User: The target is human RNA-binding protein 12 (RBM12): FCVYLKGLPFEAENKHVIDFFKKLDIVEDSIYIAYGPNGKATGEGFVEFRNEADYKAALCRHKQYMGNRFIQVHPITK
The starting antibody Fv, numbered sequentially along each chain, is: VH: QVQLVQSGAEVKKPGASVKVSCKASGYTFTSYYMNWVRQAPRQGLEWMGMIQPSEDETRYAQKFKDRVTMTRDTSTSTVYMELSSLRSEDTAVYYCARSGKDTQDVYFDYWGQGTLVTVSS VL: DIVMTQTPLSLSVTPGQPASISCRSSESLLYTNGETYFYWYLHKPGQPPQLLIYLGSNRASGVPDRFSGSGSGTDFTLKISRVEAEDVGVYYCMQSIEIPYTFGGGTKVEIK

Structure prediction before any mutation:
């Protein structure tokens, strides 16, 4: 039960992902934030949920704010 | 047809509070954000914050965070903006403005008629 | 906060002549989805603001084709190919890529 994240703030960290999905049962060790060769975040990430209900609730947070910028939450097809 | 009808003009003294209402009709109230934008005399437009009525979720500009409260009543399709500790520089026309179904679709496509709030001693 | 800087502050135009208004943002308004979260509004006296251009360069419904928006990243331009009397008012640019949403200081357009 995994989602793909886009548009993450430049300084996003695992704690921001945890807060964005507060009240949902996330697999914290699954949190991945992609970084480019310059050491800056690409705006992409990944996180896993322990059950289907929280996964579906996570998809409903699509286009909500992490800090001052909205982010995208997409289902993973692979 | 979409309509946003605001409460009437108000005159307040410094230190008081004001609560402006915005009644929405002609669309699914809980599916759209409602924003508040003000314009002081001879000044530009200033965004104050927004509310998502379905989740009662609010976001405020930091400038107003400690003085503004936005609420809604889904049974009457009405949004309220309350601004406390009023100062003379809060004298402005206050607009409610609808925006898209999510935060990426910020088109202030429909605006209320405006509410003049005058703060004077 | 993202600062939006408009130039000029005012513009006096002969009817039927072109007008051009510039807006510069302190940060890029291009988001990772390829969209540009940039807008133009016209505020006519006695009316609420009205949307002219959304998401960089798209004309809003009912806006005449003499209005065109262009630009990328941080530099944006609104052009009016032939200014008419009904175009008088204050033009504002806006960004919505991050909160607080911020407007430019405005450009007053007058007919001379």
């Amino acid at each position: 039960f995994c989602v793909y994240l886009k548009g993450l703030p430049f300084e996003a960290e695992n704690k921001h992902v945890i807060d964005f999905f507060k009240k949902l049962d996330i697999v914290e060790d699954s949190i991945y934030i992609a970084y480019g060769p310059n050491g800056k975040a690409t705006g992409e990430g990944f996180v896993e949920f322990r059950n289907e209900a929280d996964y579906k609730a996570a998809l409903c947070r699509h286009k909500q704010y992490m800090g001052n910028r909205f982010i995208q939450v997409h289902p993973i097809t692979k | 047809q979409v309509q946003l009808v605001q409460s009437g003009a108000e005159v307040k003294k410094p230190g008081a509070s004001v609560k402006v209402s915005c009644k929405a009709s002609g669309y699914t109230f809980t599916s759209y954000y409602m924003n508040w934008v003000r314009q002081a005399p001879r000044q530009g437009l200033e965004w104050m914050g927004m509310i998502q009525p379905s989740e009662d979720e609010t976001r405020y500009a930091q400038k107003f965070k400690d003085r503004v409260t936005m609420t809604r009543d889904t049974s009457t399709s009405t949004v309220y903006m309350e601004l406390s500790s009023l100062r003379s520089e809060d004298t402005a026309v206050y607009y409610c403005a609808r925006s898209g179904k999510d935060t990426q679709d910020v088109y202030f496509d429909y605006w209320g008629q405006g509410t003049l709030v005058t703060v004077s001693s | 906060d993202i600062v939006m800087t408009q130039t000029p502050l005012s513009l006096s135009v002969t009817p039927g002549q072109p007008a051009s208004i510039s807006c510069r943002s302190s940060e890029s308004l291009l988001y990772t989805n390829g969209e540009t979260y940039f807008y133009w509004y016209l505020h006519k006296p006695g009316q609420p603001p009205q949307l002219l251009i959304y998401l960089g360069s798209n004309r809003a419904s009912g806006v005449p084709d003499r209005f065109s928006g262009s630009g990328s990243g941080t530099d944006f331009t609104l052009k009016i190919s032939r200014v008419e009397a009904e175009d008088v008012g204050v033009y504002y640019c806006m960004q919505s890529i991050e909160i607080p949403y911020t407007f430019g200081g405005g450009t007053k357009v007058e007919i001379k």

Model: All structures and binding outcomes here are computed, not measured.

User: VL Ser28, in CDR-L1, has no stable target contact. Is glutamate in its place likely to harm binding?

Model: No, it is predicted to be neutral, so the start remains the reference. The glutamate cannot be placed reliably.

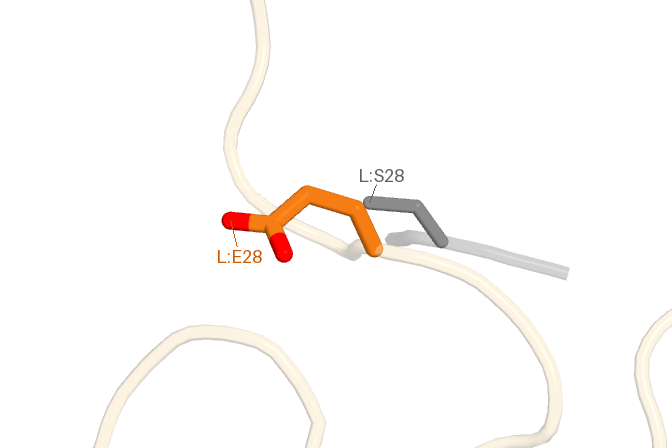
Glutamate (orange) in place of VL Ser28 (gray), with no target residue (otherwise blue) near enough to draw. Only one of the repeated predictions is pictured each time, with dashes for its possible hydrogen bonds; some don't hold up in repeat predictions, and the text doesn't count them.

User: VL Asn33, also in CDR-L1, grazes target Gln72. How does leucine in its place change binding?

Model: It erodes predicted binding and is dropped. The modelled pose is too uncertain to explain why.

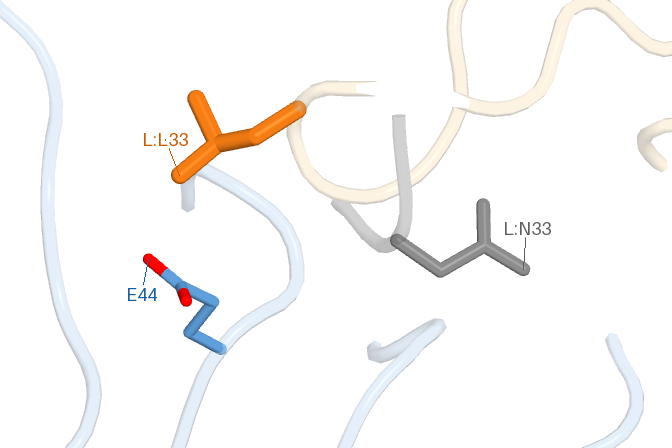
Leucine in place of VL Asn33, with target Glu44 and the old binder overlaid on the new pose.

User: How does aspartate in place of that asparagine stack up against the reference?

Model: It is predicted to come out ahead and becomes the reference. The aspartate packs against target Lys63 and forms a salt bridge with it, while VH Asp102 loses its own. The lysine's positive charge may be better met from this position.

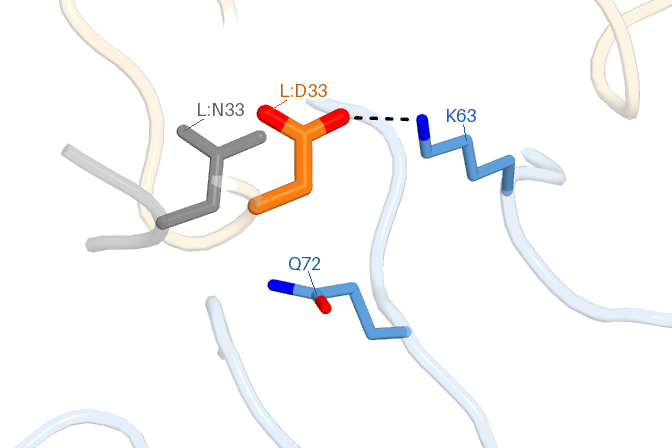
Aspartate in place of VL Asn33, with target Lys63 and Gln72.

User: VH Val106, in CDR-H3, has no lasting contact. VL Tyr31, in CDR-L1, lies against target Phe70 and Gln72 and hydrogen-bonds to Phe70's backbone. With histidine in place of Val106 and aspartate in place of Tyr31, is the design better, worse or tied?

Model: A predicted tie, so neither is kept. The histidine bonds to target Lys63's backbone and contacts Lys63, Tyr65 and Phe70, but the aspartate hardly reaches the tyrosine's partners. Salt bridges to target Arg69 vanish, and one to Lys23 appears. Gains and losses may cancel.

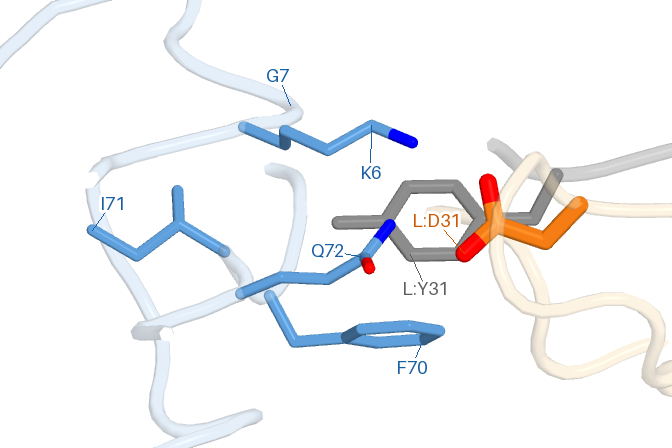
Aspartate in place of VL Tyr31, with target Lys6, Gly7, Phe70 and Gln72.

User: VH Lys101, in CDR-H3, also lacks a stable contact. With tryptophan there and tyrosine in place of VH Val106, does binding go down?

Model: No, predicted binding goes up, and both substitutions join the reference. The tryptophan rests on target Gln64, which gains a hydrogen bond from VH Tyr33. The new tyrosine bonds to target Lys63's backbone and meets Tyr65 and Phe70. The rings probably fill unused space, though neither can be credited alone.

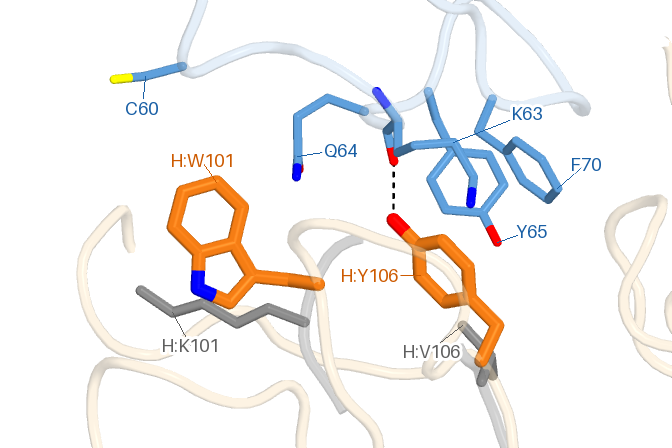
Tryptophan and tyrosine in place of VH Lys101 and Val106, with target Lys63, Gln64, Tyr65 and Phe70.

User: VL Thr32, in CDR-L1, hydrogen-bonds to target Gln72 and, through its backbone, to Lys6. Is histidine in its place likely to be harmful?

Model: Yes, the predicted loss is large, so threonine stays. Histidine only brushes target Lys6 and Gly7, and both bonds disappear. Its ring may be too bulky for a spot suited to a small hydroxyl-bearing side chain.

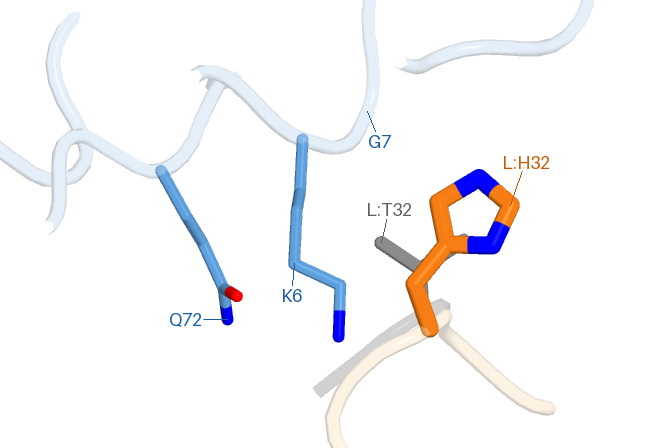
Histidine in place of VL Thr32, with target Lys6, Gly7 and Gln72.

User: VL Ile99, in CDR-L3, contacts target Tyr65 and Asn68 and bonds to Asn68 backbone to backbone. What does serine in its place do?

Model: It weakens predicted binding and is set aside. The Asn68 contacts survive, but packing against Tyr65 is lost, as are VH contacts with target Gln64. That aromatic ring seems to need a larger, nonpolar neighbour.

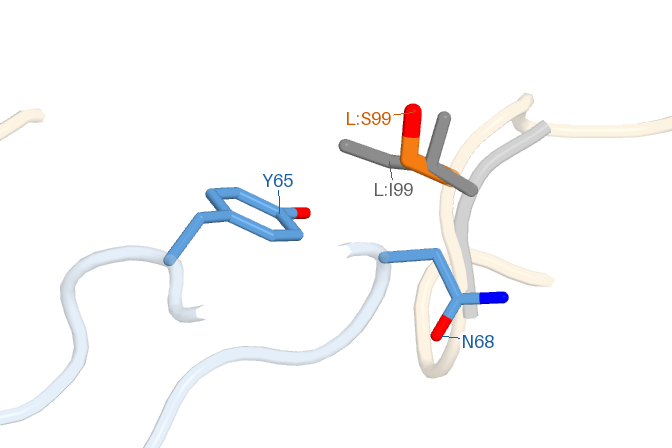
Serine in place of VL Ile99, with target Tyr65 and Asn68.

User: How does leucine in place of the same isoleucine compare with the reference?

Model: Slightly ahead in the predictions, so it is carried forward. Leucine has the same partners and backbone bond, so the contacts do not explain the small gain.

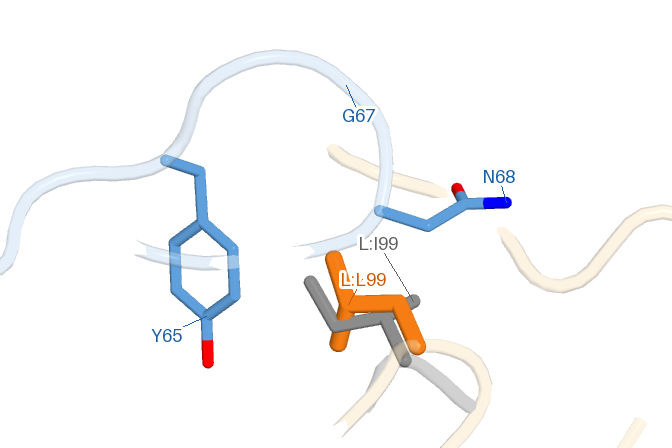
Leucine in place of VL Ile99, with target Tyr65, Gly67 and Asn68.

User: VH Gln104, in CDR-H3, touches target His62 and Lys63 and hydrogen-bonds to His62's backbone. Is alanine in its place better, worse or tied?

Model: Tied, as computed, and the reference stands. Alanine gives up His62 but still touches Lys63 and bonds to it through its own backbone, which may compensate.

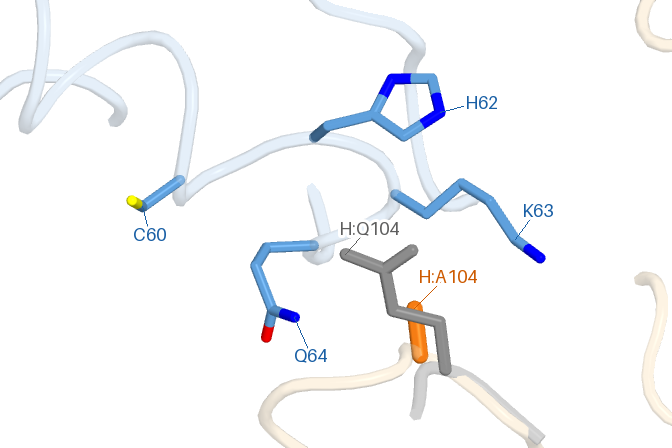
Alanine in place of VH Gln104, with target His62, Lys63 and Gln64.

User: VL Ile97, in CDR-L3, only skims target Asn68, Arg69 and Phe70. Does binding fall with tyrosine in its place?

Model: Yes, it is expected to fall, so isoleucine stays. Tyrosine lies against Arg69 and bonds to it through its own backbone, but VL Glu98 loses its salt bridge to that arginine, and VH Tyr33 its bond to target Gln64. Those losses may outweigh the added contact.

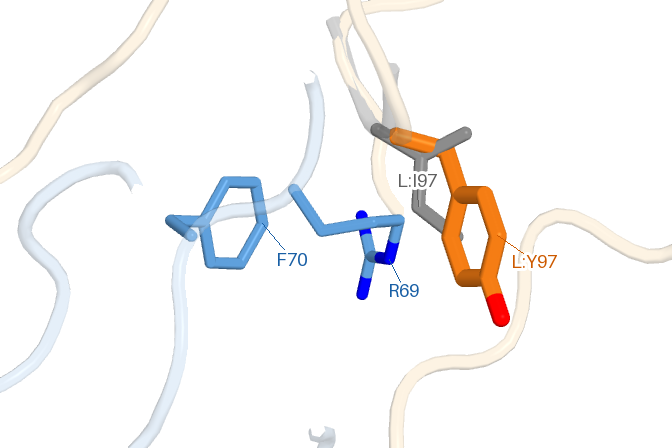
Tyrosine in place of VL Ile97, with target Arg69 and Phe70.

User: Is serine in place of VH Gln104, the neighbour of target His62 and Lys63, likely to hurt?

Model: Yes, it is predicted to hurt and is not kept. Serine makes the same backbone bond as alanine but lacks the packing against Lys63. VH Tyr33 and Trp101 also lose contacts with target Gln64, which may account for the difference.

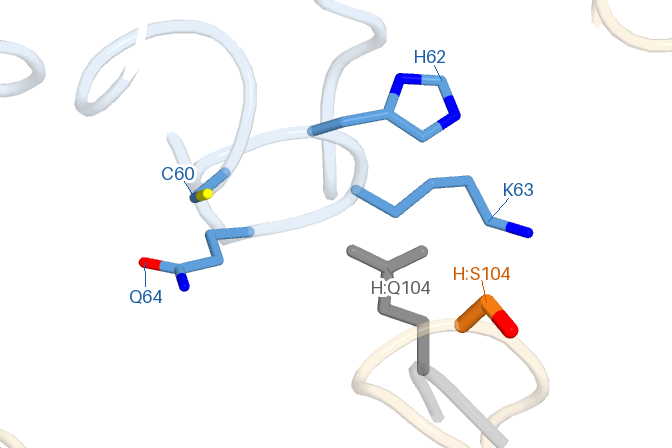
Serine in place of VH Gln104, with target His62, Lys63 and Gln64.

User: How does glycine in place of that glutamine change binding?

Model: It boosts predicted binding slightly and enters the reference. Its backbone also bonds to target Lys63, while VH Tyr33 trades its bond with target Gln64 for packing against Tyr65. Since all three small residues make the backbone bond, glycine's edge may come from flexibility that lets the loop settle.

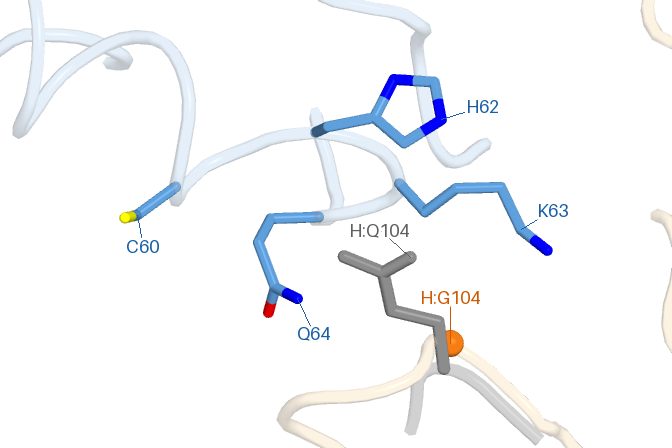
Glycine in place of VH Gln104, with target His62, Lys63 and Gln64.

User: In CDR-L1, VL Tyr31 now covers target Gly7, Phe70 and Gln72 and bonds to Phe70's backbone. VL Tyr37 bonds to target Lys63 and touches it and Phe70. How does a design with serine in place of Tyr31 and isoleucine in place of Tyr37 compare?

Model: It is predicted to fall far behind, and both are dropped. Serine just reaches Gln72, and isoleucine keeps only Phe70. Losing the two rings and their hydrogen bonds probably explains it, though their shares cannot be separated.

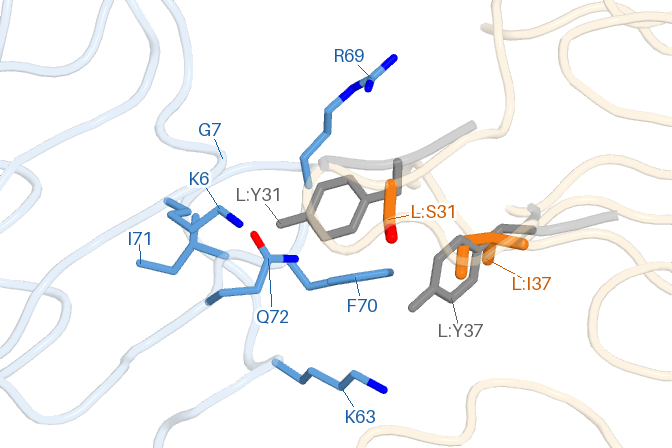
Serine and isoleucine in place of VL Tyr31 and Tyr37, with target Gly7, Lys63, Phe70 and Gln72.

User: With only lysine in place of that same VL Tyr31, is it better, worse or tied?

Model: Far worse by prediction, so tyrosine stays. No reliable pose emerges, but a flexible, charged chain is plausibly a poor replacement for a ring against target Phe70.

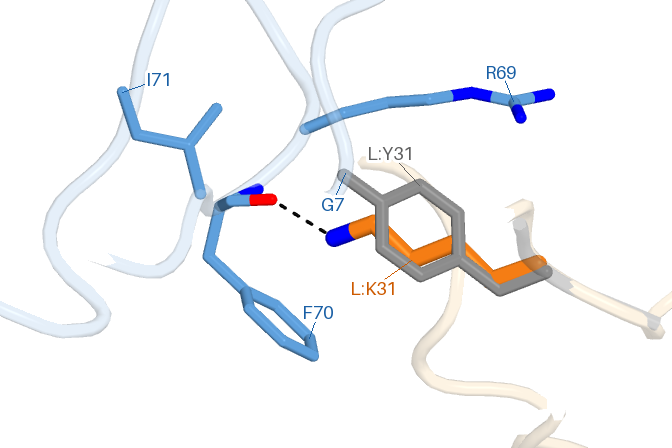
Lysine in place of VL Tyr31, with target Gly7, Arg69 and Phe70 and the old binder overlaid on the new pose.

User: Which design is best overall?

Model: The one with VH Trp101, Gly104 and Tyr106 and VL Asp33 and Leu99. Its interface is confidently modelled, and it is predicted to bind far better than the start: VH: QVQLVQSGAEVKKPGASVKVSCKASGYTFTSYYMNWVRQAPRQGLEWMGMIQPSEDETRYAQKFKDRVTMTRDTSTSTVYMELSSLRSEDTAVYYCARSGWDTGDYYFDYWGQGTLVTVSS VL: DIVMTQTPLSLSVTPGQPASISCRSSESLLYTDGETYFYWYLHKPGQPPQLLIYLGSNRASGVPDRFSGSGSGTDFTLKISRVEAEDVGVYYCMQSIELPYTFGGGTKVEIK

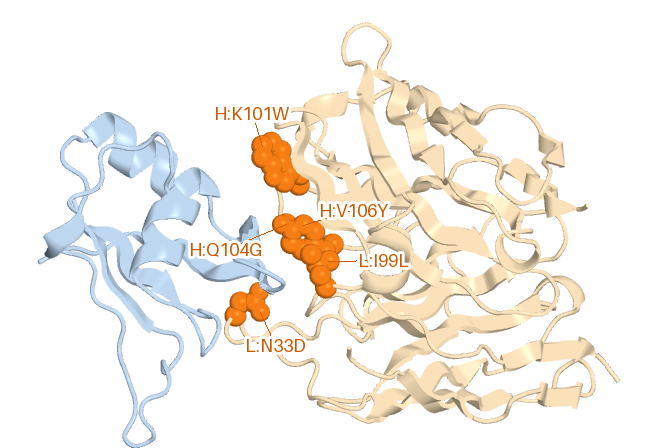
The final complex, with the target pale blue, the binder pale orange and substituted side chains as orange spheres.

User: What does this target want from a binder?

Model: The predictions favor aromatic side chains that both pack and hydrogen-bond around target Lys63, Gln64, Tyr65 and Phe70: VL Tyr31 and, judged only in paired substitutions, VL Tyr37 and VH Trp101 and Tyr106. They also favor a nonpolar residue at VL 99 beside target Tyr65, a small hydrogen-bonding one at VL 32, VL Glu98 paired with target Arg69 and, narrowly, glycine at VH 104. Aspartate is preferred at VL 33, although its salt bridge is absent from the final model.

They disfavor lysine at VL 31, leucine at VL 33, bulky rings at VL 32 or 97, and serine at VL 99 or VH 104.